Client: My target is the transcription elongation factor GreA from Candidatus Hepatoplasma crinochetorum: MNKKREDLNVGKDMTGEKILLTKSGYEDKKNRLKELVNIIRPQILKELKAAREQGDLSENADYDTAKNKQAKIESEIFELEDILSKVKIVDIKKSNNIQLGSIVEYQKKGERGNRKVQIVGSIEANSLLNLPQIGNDSPFAKSLLNHKKGDVVTVITPIGNYEIKIISVKN

My starting design is this nanobody: EVQLVESGGGLVQAGGSLRLFCAASGFTISSYATAWLRQAPGKRREWVALITIYGSTAYADSVKDRFTISRDNAKNTVSLQMNSLKPEDTAIYFCARSSPFGKPLWGQGTQVTVSS

Predicted structure:
Amino acid sequence: MNKKREDLNVGKDMTGEKILLTKSGYEDKKNRLKELVNIIRPQILKELKAAREQGDLSENADYDTAKNKQAKIESEIFELEDILSKVKIVDIKKSNNIQLGSIVEYQKKGERGNRKVQIVGSIEANSLLNLPQIGNDSPFAKSLLNHKKGDVVTVITPIGNYEIKIISVKN
Amino acid sequence: EVQLVESGGGLVQAGGSLRLFCAASGFTISSYATAWLRQAPGKRREWVALITIYGSTAYADSVKDRFTISRDNAKNTVSLQMNSLKPEDTAIYFCARSSPFGKPLWGQGTQVTVSS
Repeated sequence: MNKKREDLNVGKDMTGEKILLTKSGYEDKKNRLKELVNIIRPQILKELKAAREQGDLSENADYDTAKNKQAKIESEIFELEDILSKVKIVDIKKSNNIQLGSIVEYQKKGERGNRKVQIVGSIEANSLLNLPQIGNDSPFAKSLLNHKKGDVVTVITPIGNYEIKIISVKN
Repeated sequence: EVQLVESGGGLVQAGGSLRLFCAASGFTISSYATAWLRQAPGKRREWVALITIYGSTAYADSVKDRFTISRDNAKNTVSLQMNSLKPEDTAIYFCARSSPFGKPLWGQGTQVTVSS
């Protein structure tokens, strides 16, 4: 009996944690990895070869630039390979509840105006965007998951608790 | 048969140095990019250093200028020289070999503990 390929020994990991991604998030990472390996890596290797053929490498700006690009793309390849080996794909079902991928509008008790965030996988988090992307493993996101429009939710954080009201959920 | 084995971990005082080794069996280490990653208690595994098949190197900002990755093709090993160690460098250190469109080959990890 041929079992499926097993993820038996991906190395010891202190958390043992899987990385949650939607199917589209997984495909984006996979496509980026494919682009890096099949398109960008060959281009950079060509740039390195051309720069080496110019002679004195110690003061060659083109060589330094290509070398830095190479190191950056190789590091990104390793990180993507590590991420993709740990992924659990989460189906996004039609639902009114807050879930991975949801855009949530809420009002913090005692504040005027509403705020919006998007719940994303932890590796996709970026709070600096106009629509902040908050990792699903954060205390804020954990407090909101599975709630729906109209709910009053107590957000529990290491520095204290506060209440919010869920104004809308877009899935 | 195909494997990576890390060694050289241990306990060291802050400011000290350690050299880690990653020995390859069953394949030629210079035919692949090799990385060091580390996982501190309660944290996600993070990239530390990389050496490409052409010998180019890269480092995470947190270790730049303190750590040096190198490869010895005759011994089929990659090493990580770690200088000016800090308590924040305490982690299990793993070496990994890249694989096109497949899972990386990982070593078992070696513990590095930096005491204050």

How does it sit on GreA?

Consultant: It has no reliable placement. Every structure and binding effect discussed here comes from computation, not measurement. Residues are numbered sequentially along each chain, without an antibody numbering scheme.

Client: What does the candidate L50V+Y54Q, in CDR2, do?

Consultant: The modelled interface improves, and a defined pose appears. Binder Val50 rests against the target's helical residues Ala71 and Phe78, while binder Gln54 meets target Leu48 and hydrogen-bonds to target Gln70. Smaller side chains may let the loop settle against the helix, though neither replacement can be credited alone. This becomes the parent sequence.

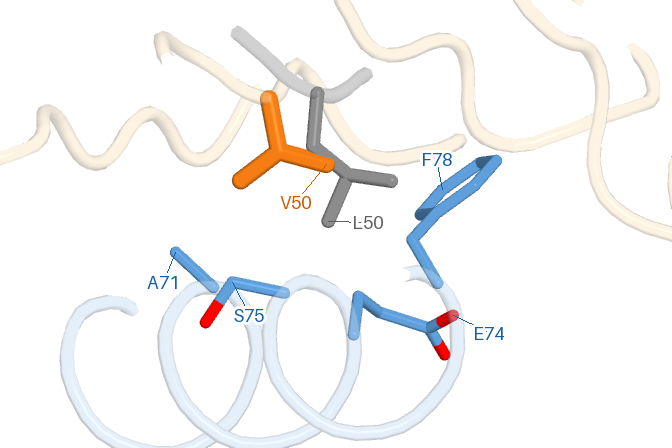
L50V, with the old side chain gray, the new one orange, and target Ala71, Glu74, Ser75 and Phe78 blue. Each close-up shows one of several predicted models, with close polar atoms joined by dashes; the description keeps to bonds found in a majority of the models.

Client: And S56G, in the same loop?

Consultant: It is favored by the calculation and joins the parent sequence. Binder Ser56 hydrogen-bonds to target Gln70 and the backbone of target Lys67, whereas glycine only grazes target Lys67 and Ala71. Losing those bonds does not explain a gain; perhaps glycine's backbone freedom lets the loop turn more comfortably.

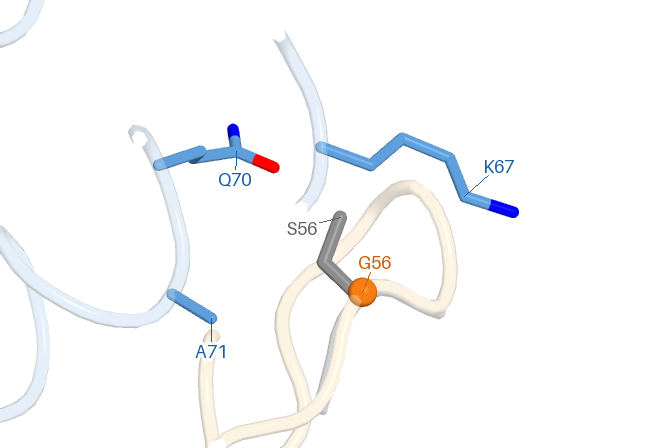
S56G beside target Lys67, Gln70 and Ala71.

Client: What about R97L, in CDR3?

Consultant: The modelled interface deteriorates. Either side chain only brushes target Phe78, and new framework contacts with target Gly11, Asp13 and Met14 do not compensate. The arginine may matter for the shape of CDR3, and it stays.

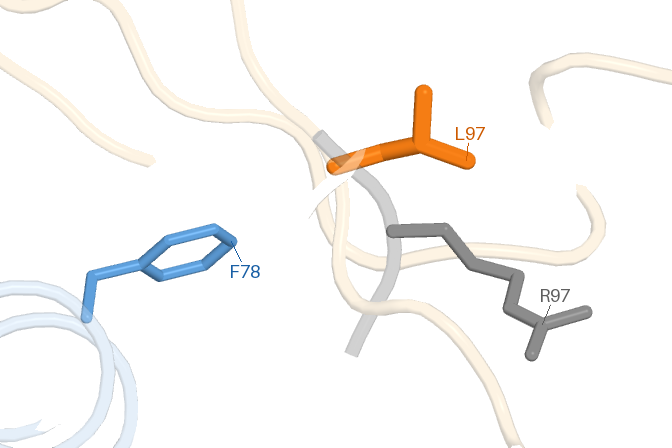
R97L near target Phe78.

Client: How does A58S, in CDR2, fare?

Consultant: The modelled interface is essentially unchanged. Serine lies against target Ala71 just as alanine does, and its hydroxyl brings no evident benefit. The parent sequence keeps alanine.

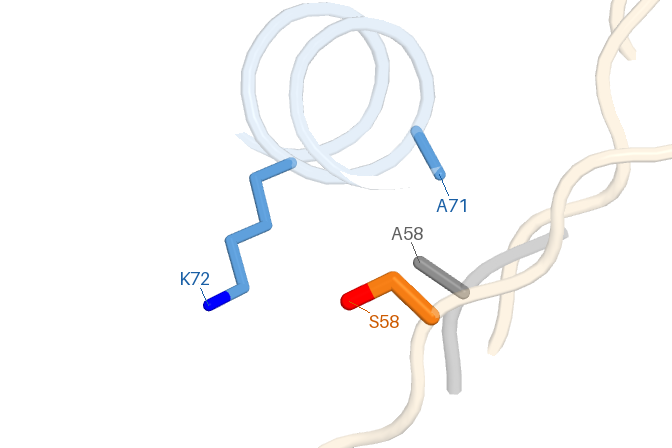
A58S with target Ala71 and Lys72.

Client: What happens with T34S+G102A, spanning CDR1 and CDR3?

Consultant: The calculation disfavors the pair. Binder position 34 remains at the edge of target Phe78, while binder position 102 loses its faint contact with target Glu81. Framework Arg45 picks up target Asp13. An added methyl could restrict CDR3, or a missing one loosen CDR1, but these effects cannot be separated.

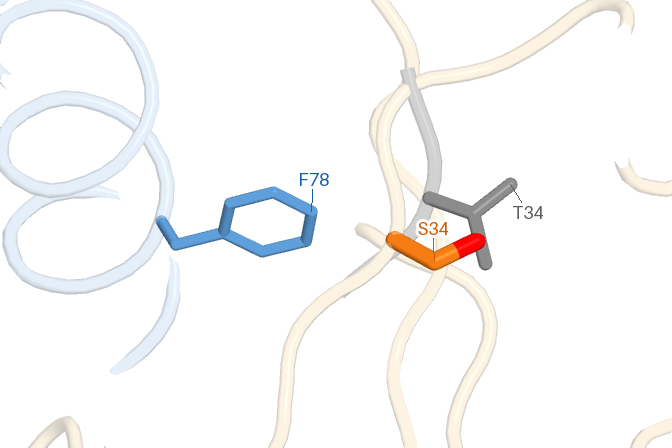
T34S near target Phe78.

Client: And Q54K, back in CDR2?

Consultant: The modelled interface deteriorates sharply. Lysine still reaches target Leu48 but loses glutamine's hydrogen bond to target Gln70. It also puts a positive charge near target Lys67, which plausibly adds repulsion. A new hydrogen bond from framework Gln39 to the backbone of target Met14 does not offset this.

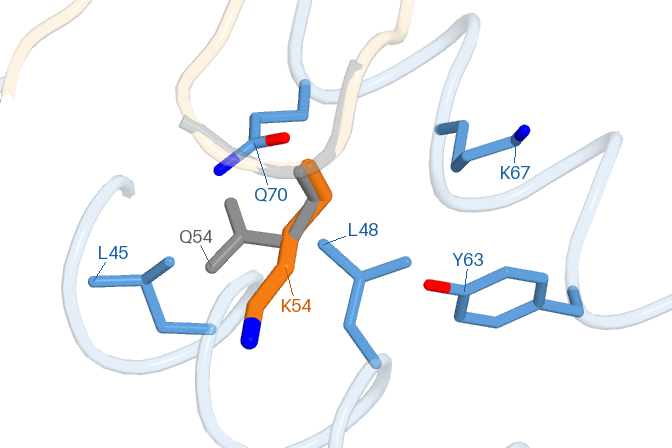
Q54K among target Leu45, Leu48, Tyr63, Lys67 and Gln70.

Client: What does V50P+G56Y do to that loop?

Consultant: This candidate is strongly disfavored and has no dependable pose. In the parent sequence, Val50 sits against target Ala71 and Phe78, and Gly56 skims target Lys67 and Ala71. Proline may distort the backbone, and tyrosine may crowd the helix; either could be responsible.

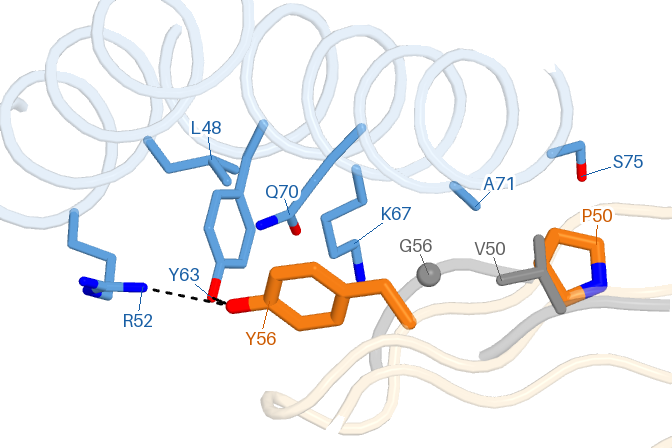
V50P+G56Y with target residues including Tyr63, Lys67, Gln70, Ala71 and Ser75.

Client: How about A96P+R97E, in CDR3?

Consultant: The modelled interface deteriorates, and the pose shifts. Binder position 96 still leans on target Phe78, and position 97 still hardly reaches it. I suspect that proline's rigidity or the charge reversal alters the base of the loop.

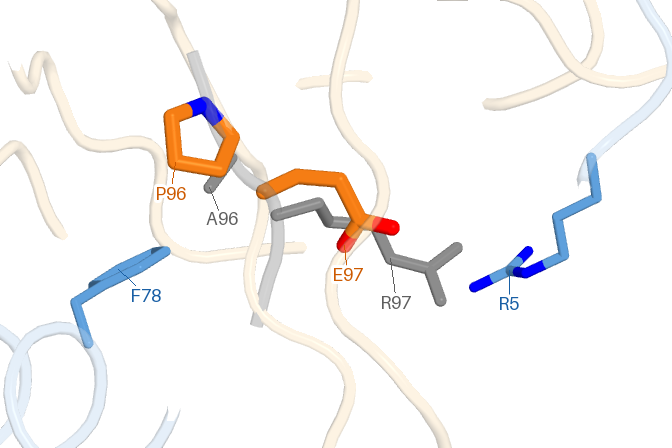
A96P+R97E with target Arg5 and Phe78.

Client: And T52V+S99E, in CDR2 and CDR3?

Consultant: The calculation disfavors it heavily, leaving the nanobody without a clear placement. Binder Thr52 hydrogen-bonds to target Gln70 and fits against target Ala71 and Glu74. Valine has a similar shape but lacks the hydroxyl. Binder Ser99 lies just within reach of target Glu81, which might repel a glutamate. Both explanations are plausible, and neither is isolated.

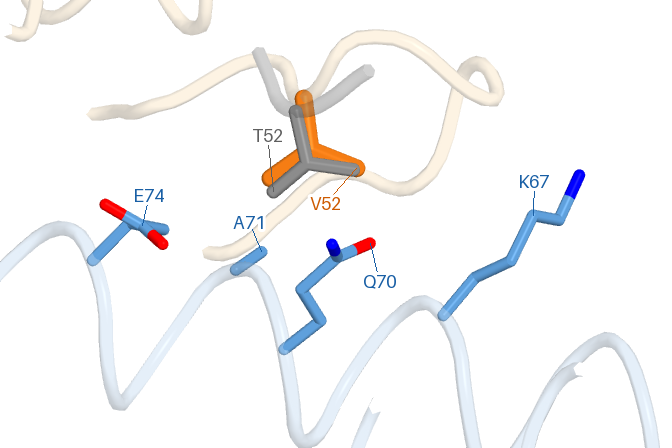
T52V beside target Lys67, Gln70, Ala71 and Glu74.

Client: What about V50N+P104T, in the same two loops?

Consultant: The modelled interface deteriorates severely, and no trustworthy pose remains. Binder Val50 and Pro104 both contact target Phe78, with the valine also meeting target Ala71 and the proline target Glu81. Polar replacements probably suit the aromatic ring poorly, although their individual costs are unknown.

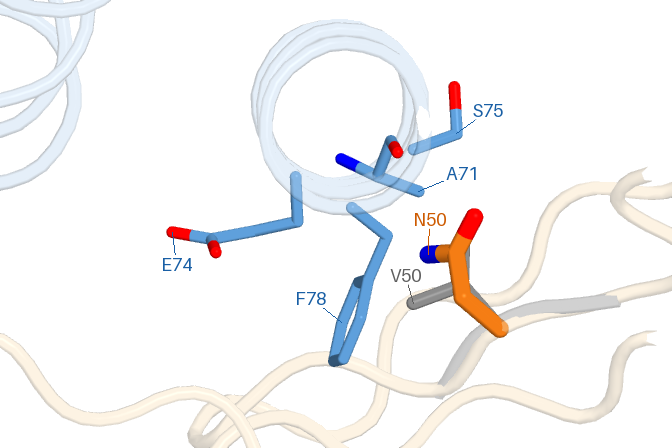
V50N laid onto the parent sequence's pose, with target Ala71, Glu74, Ser75 and Phe78.

Client: How does R97K+S98T, in CDR3, come out?

Consultant: It is strongly disfavored, conservative as both replacements are. Binder position 97 still grazes target Phe78, and position 98 still rests on it. Binder Val50 even gains target Ser75, and framework Phe94 gains target Met14. The contacts do not explain this result.

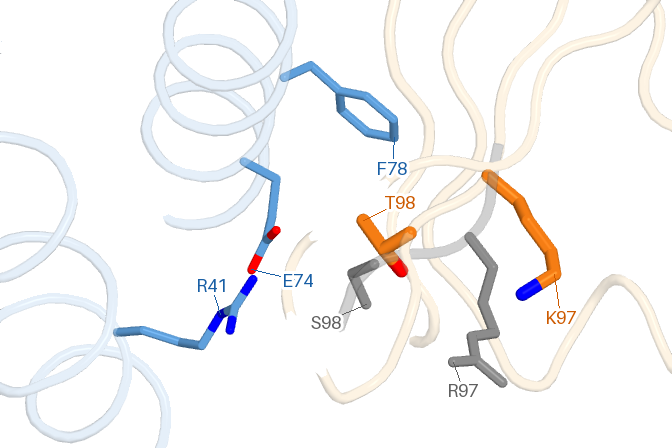
R97K+S98T with target Arg41, Glu74 and Phe78.

Client: What happens with Q54I+G56E, in CDR2?

Consultant: The modelled interface deteriorates greatly, and the pose becomes uncertain. Isoleucine cannot reproduce glutamine's hydrogen bond to target Gln70, and its branched shape may fit poorly by target Leu48. Alternatively, glutamate may be too large or restrictive where glycine skirts target Lys67 and Ala71.

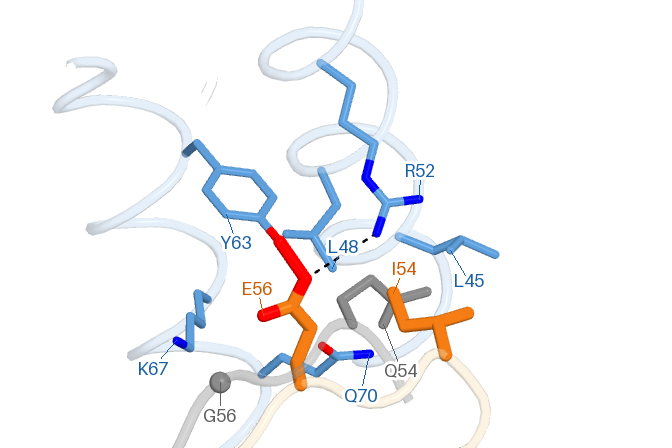
Q54I+G56E among target Leu45, Leu48, Arg52, Tyr63, Lys67 and Gln70.

Client: And Q54F+T57E, also in CDR2?

Consultant: The calculation favors this candidate, which becomes the parent sequence. Binder Phe54 gives up the hydrogen bond to target Gln70 but, beyond target Leu48, now touches the target's Leu45, Arg52, Tyr63 and Lys67. Leucines, a tyrosine ring and the hydrocarbon stems of basic residues should suit a flat, nonpolar side chain. Binder Glu57, like the threonine, only brushes target Asn68 and Ala71. The contact changes center on phenylalanine, but the gain belongs to the pair.

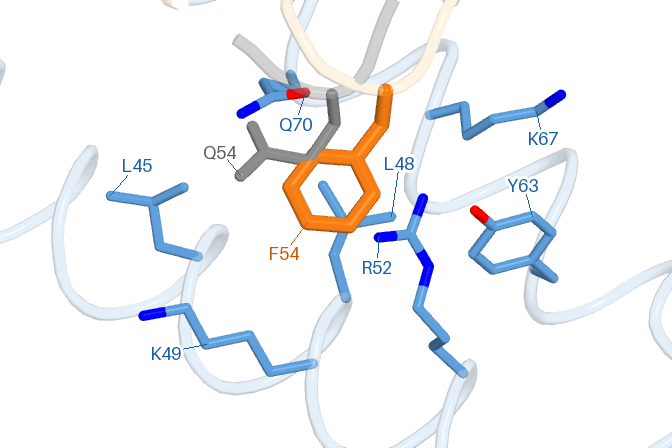
Q54F among target residues including Leu45, Leu48, Arg52, Tyr63 and Lys67.

Client: What does A58W do?

Consultant: The modelled interface holds about level, so alanine stays. Tryptophan extends this CDR2 position's reach from target Ala71 to target Lys72 and Ser75. Meanwhile, framework Trp47 trades target Ser75 for target Phe78 and a hydrogen bond to target Asp82. Binder Arg45 gains target Asp13, and binder Arg44 loses target Ile19. Extra contact need not mean stronger predicted binding.

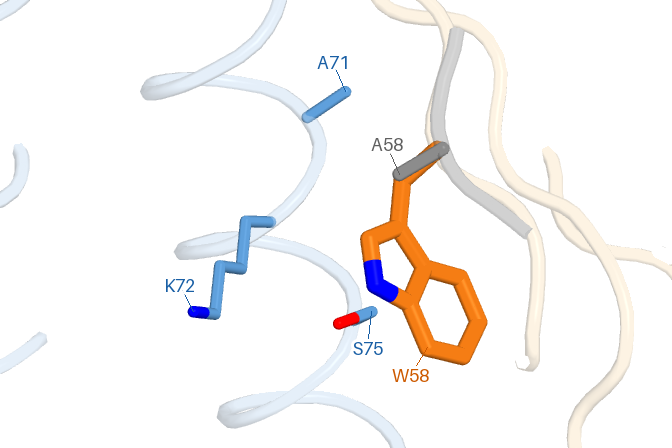
A58W beside target Ala71, Lys72 and Ser75.

Client: And A33T, in CDR1?

Consultant: It is disfavored by the calculation. Threonine keeps alanine's contact with target Glu74 and adds target Phe78. Its branched side chain may crowd that spot, though the contacts alone do not show why it loses.

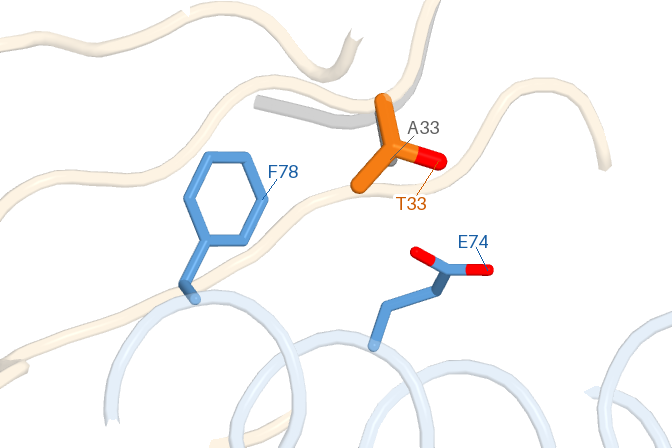
A33T with target Glu74 and Phe78.

Client: Which design comes out best overall?

Consultant: The one carrying L50V+Y54F+S56G+T57E relative to the start. Its modelled interface is greatly improved, though predicted with only moderate confidence. Its sequence is: EVQLVESGGGLVQAGGSLRLFCAASGFTISSYATAWLRQAPGKRREWVAVITIFGGEAYADSVKDRFTISRDNAKNTVSLQMNSLKPEDTAIYFCARSSPFGKPLWGQGTQVTVSS

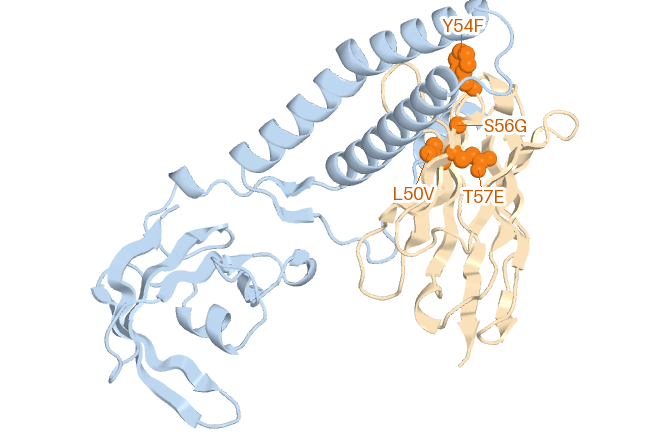
The whole final complex, with the target pale blue, the binder pale orange, and side chains that differ from the start as orange spheres.

Client: So what does this target want from a binder?

Consultant: The predictions favor a close fit along the target helix bearing Gln70, Ala71 and Phe78. Compact binder residues surround that phenylalanine: Ala35, Val50, Ala96, Ser98 and Pro104. Binder Thr52 supplies a hydrogen bond to target Gln70, and the backbone of binder Ser99 bonds to target Arg41. In CDR2, the favored combination has Phe54 against the patch around target Leu48 and Tyr63, a flexible Gly56, and Glu57 alongside. Binder position 58 accepts small or large side chains without clear gain.

The framework contributes too. Its Gln39 hydrogen-bonds to target Asp13 and Met14, its Arg45 forms a salt bridge with target Asp82, and its Trp47 and Trp106 lie against the helix.

The predictions argue against lysine at binder position 54, threonine at 33, and replacing binder Arg97, despite its slight contact. On the less certain evidence of paired replacements, they also discourage proline or a polar residue at binder position 50, bulk at 56, and removing the hydroxyl at 52.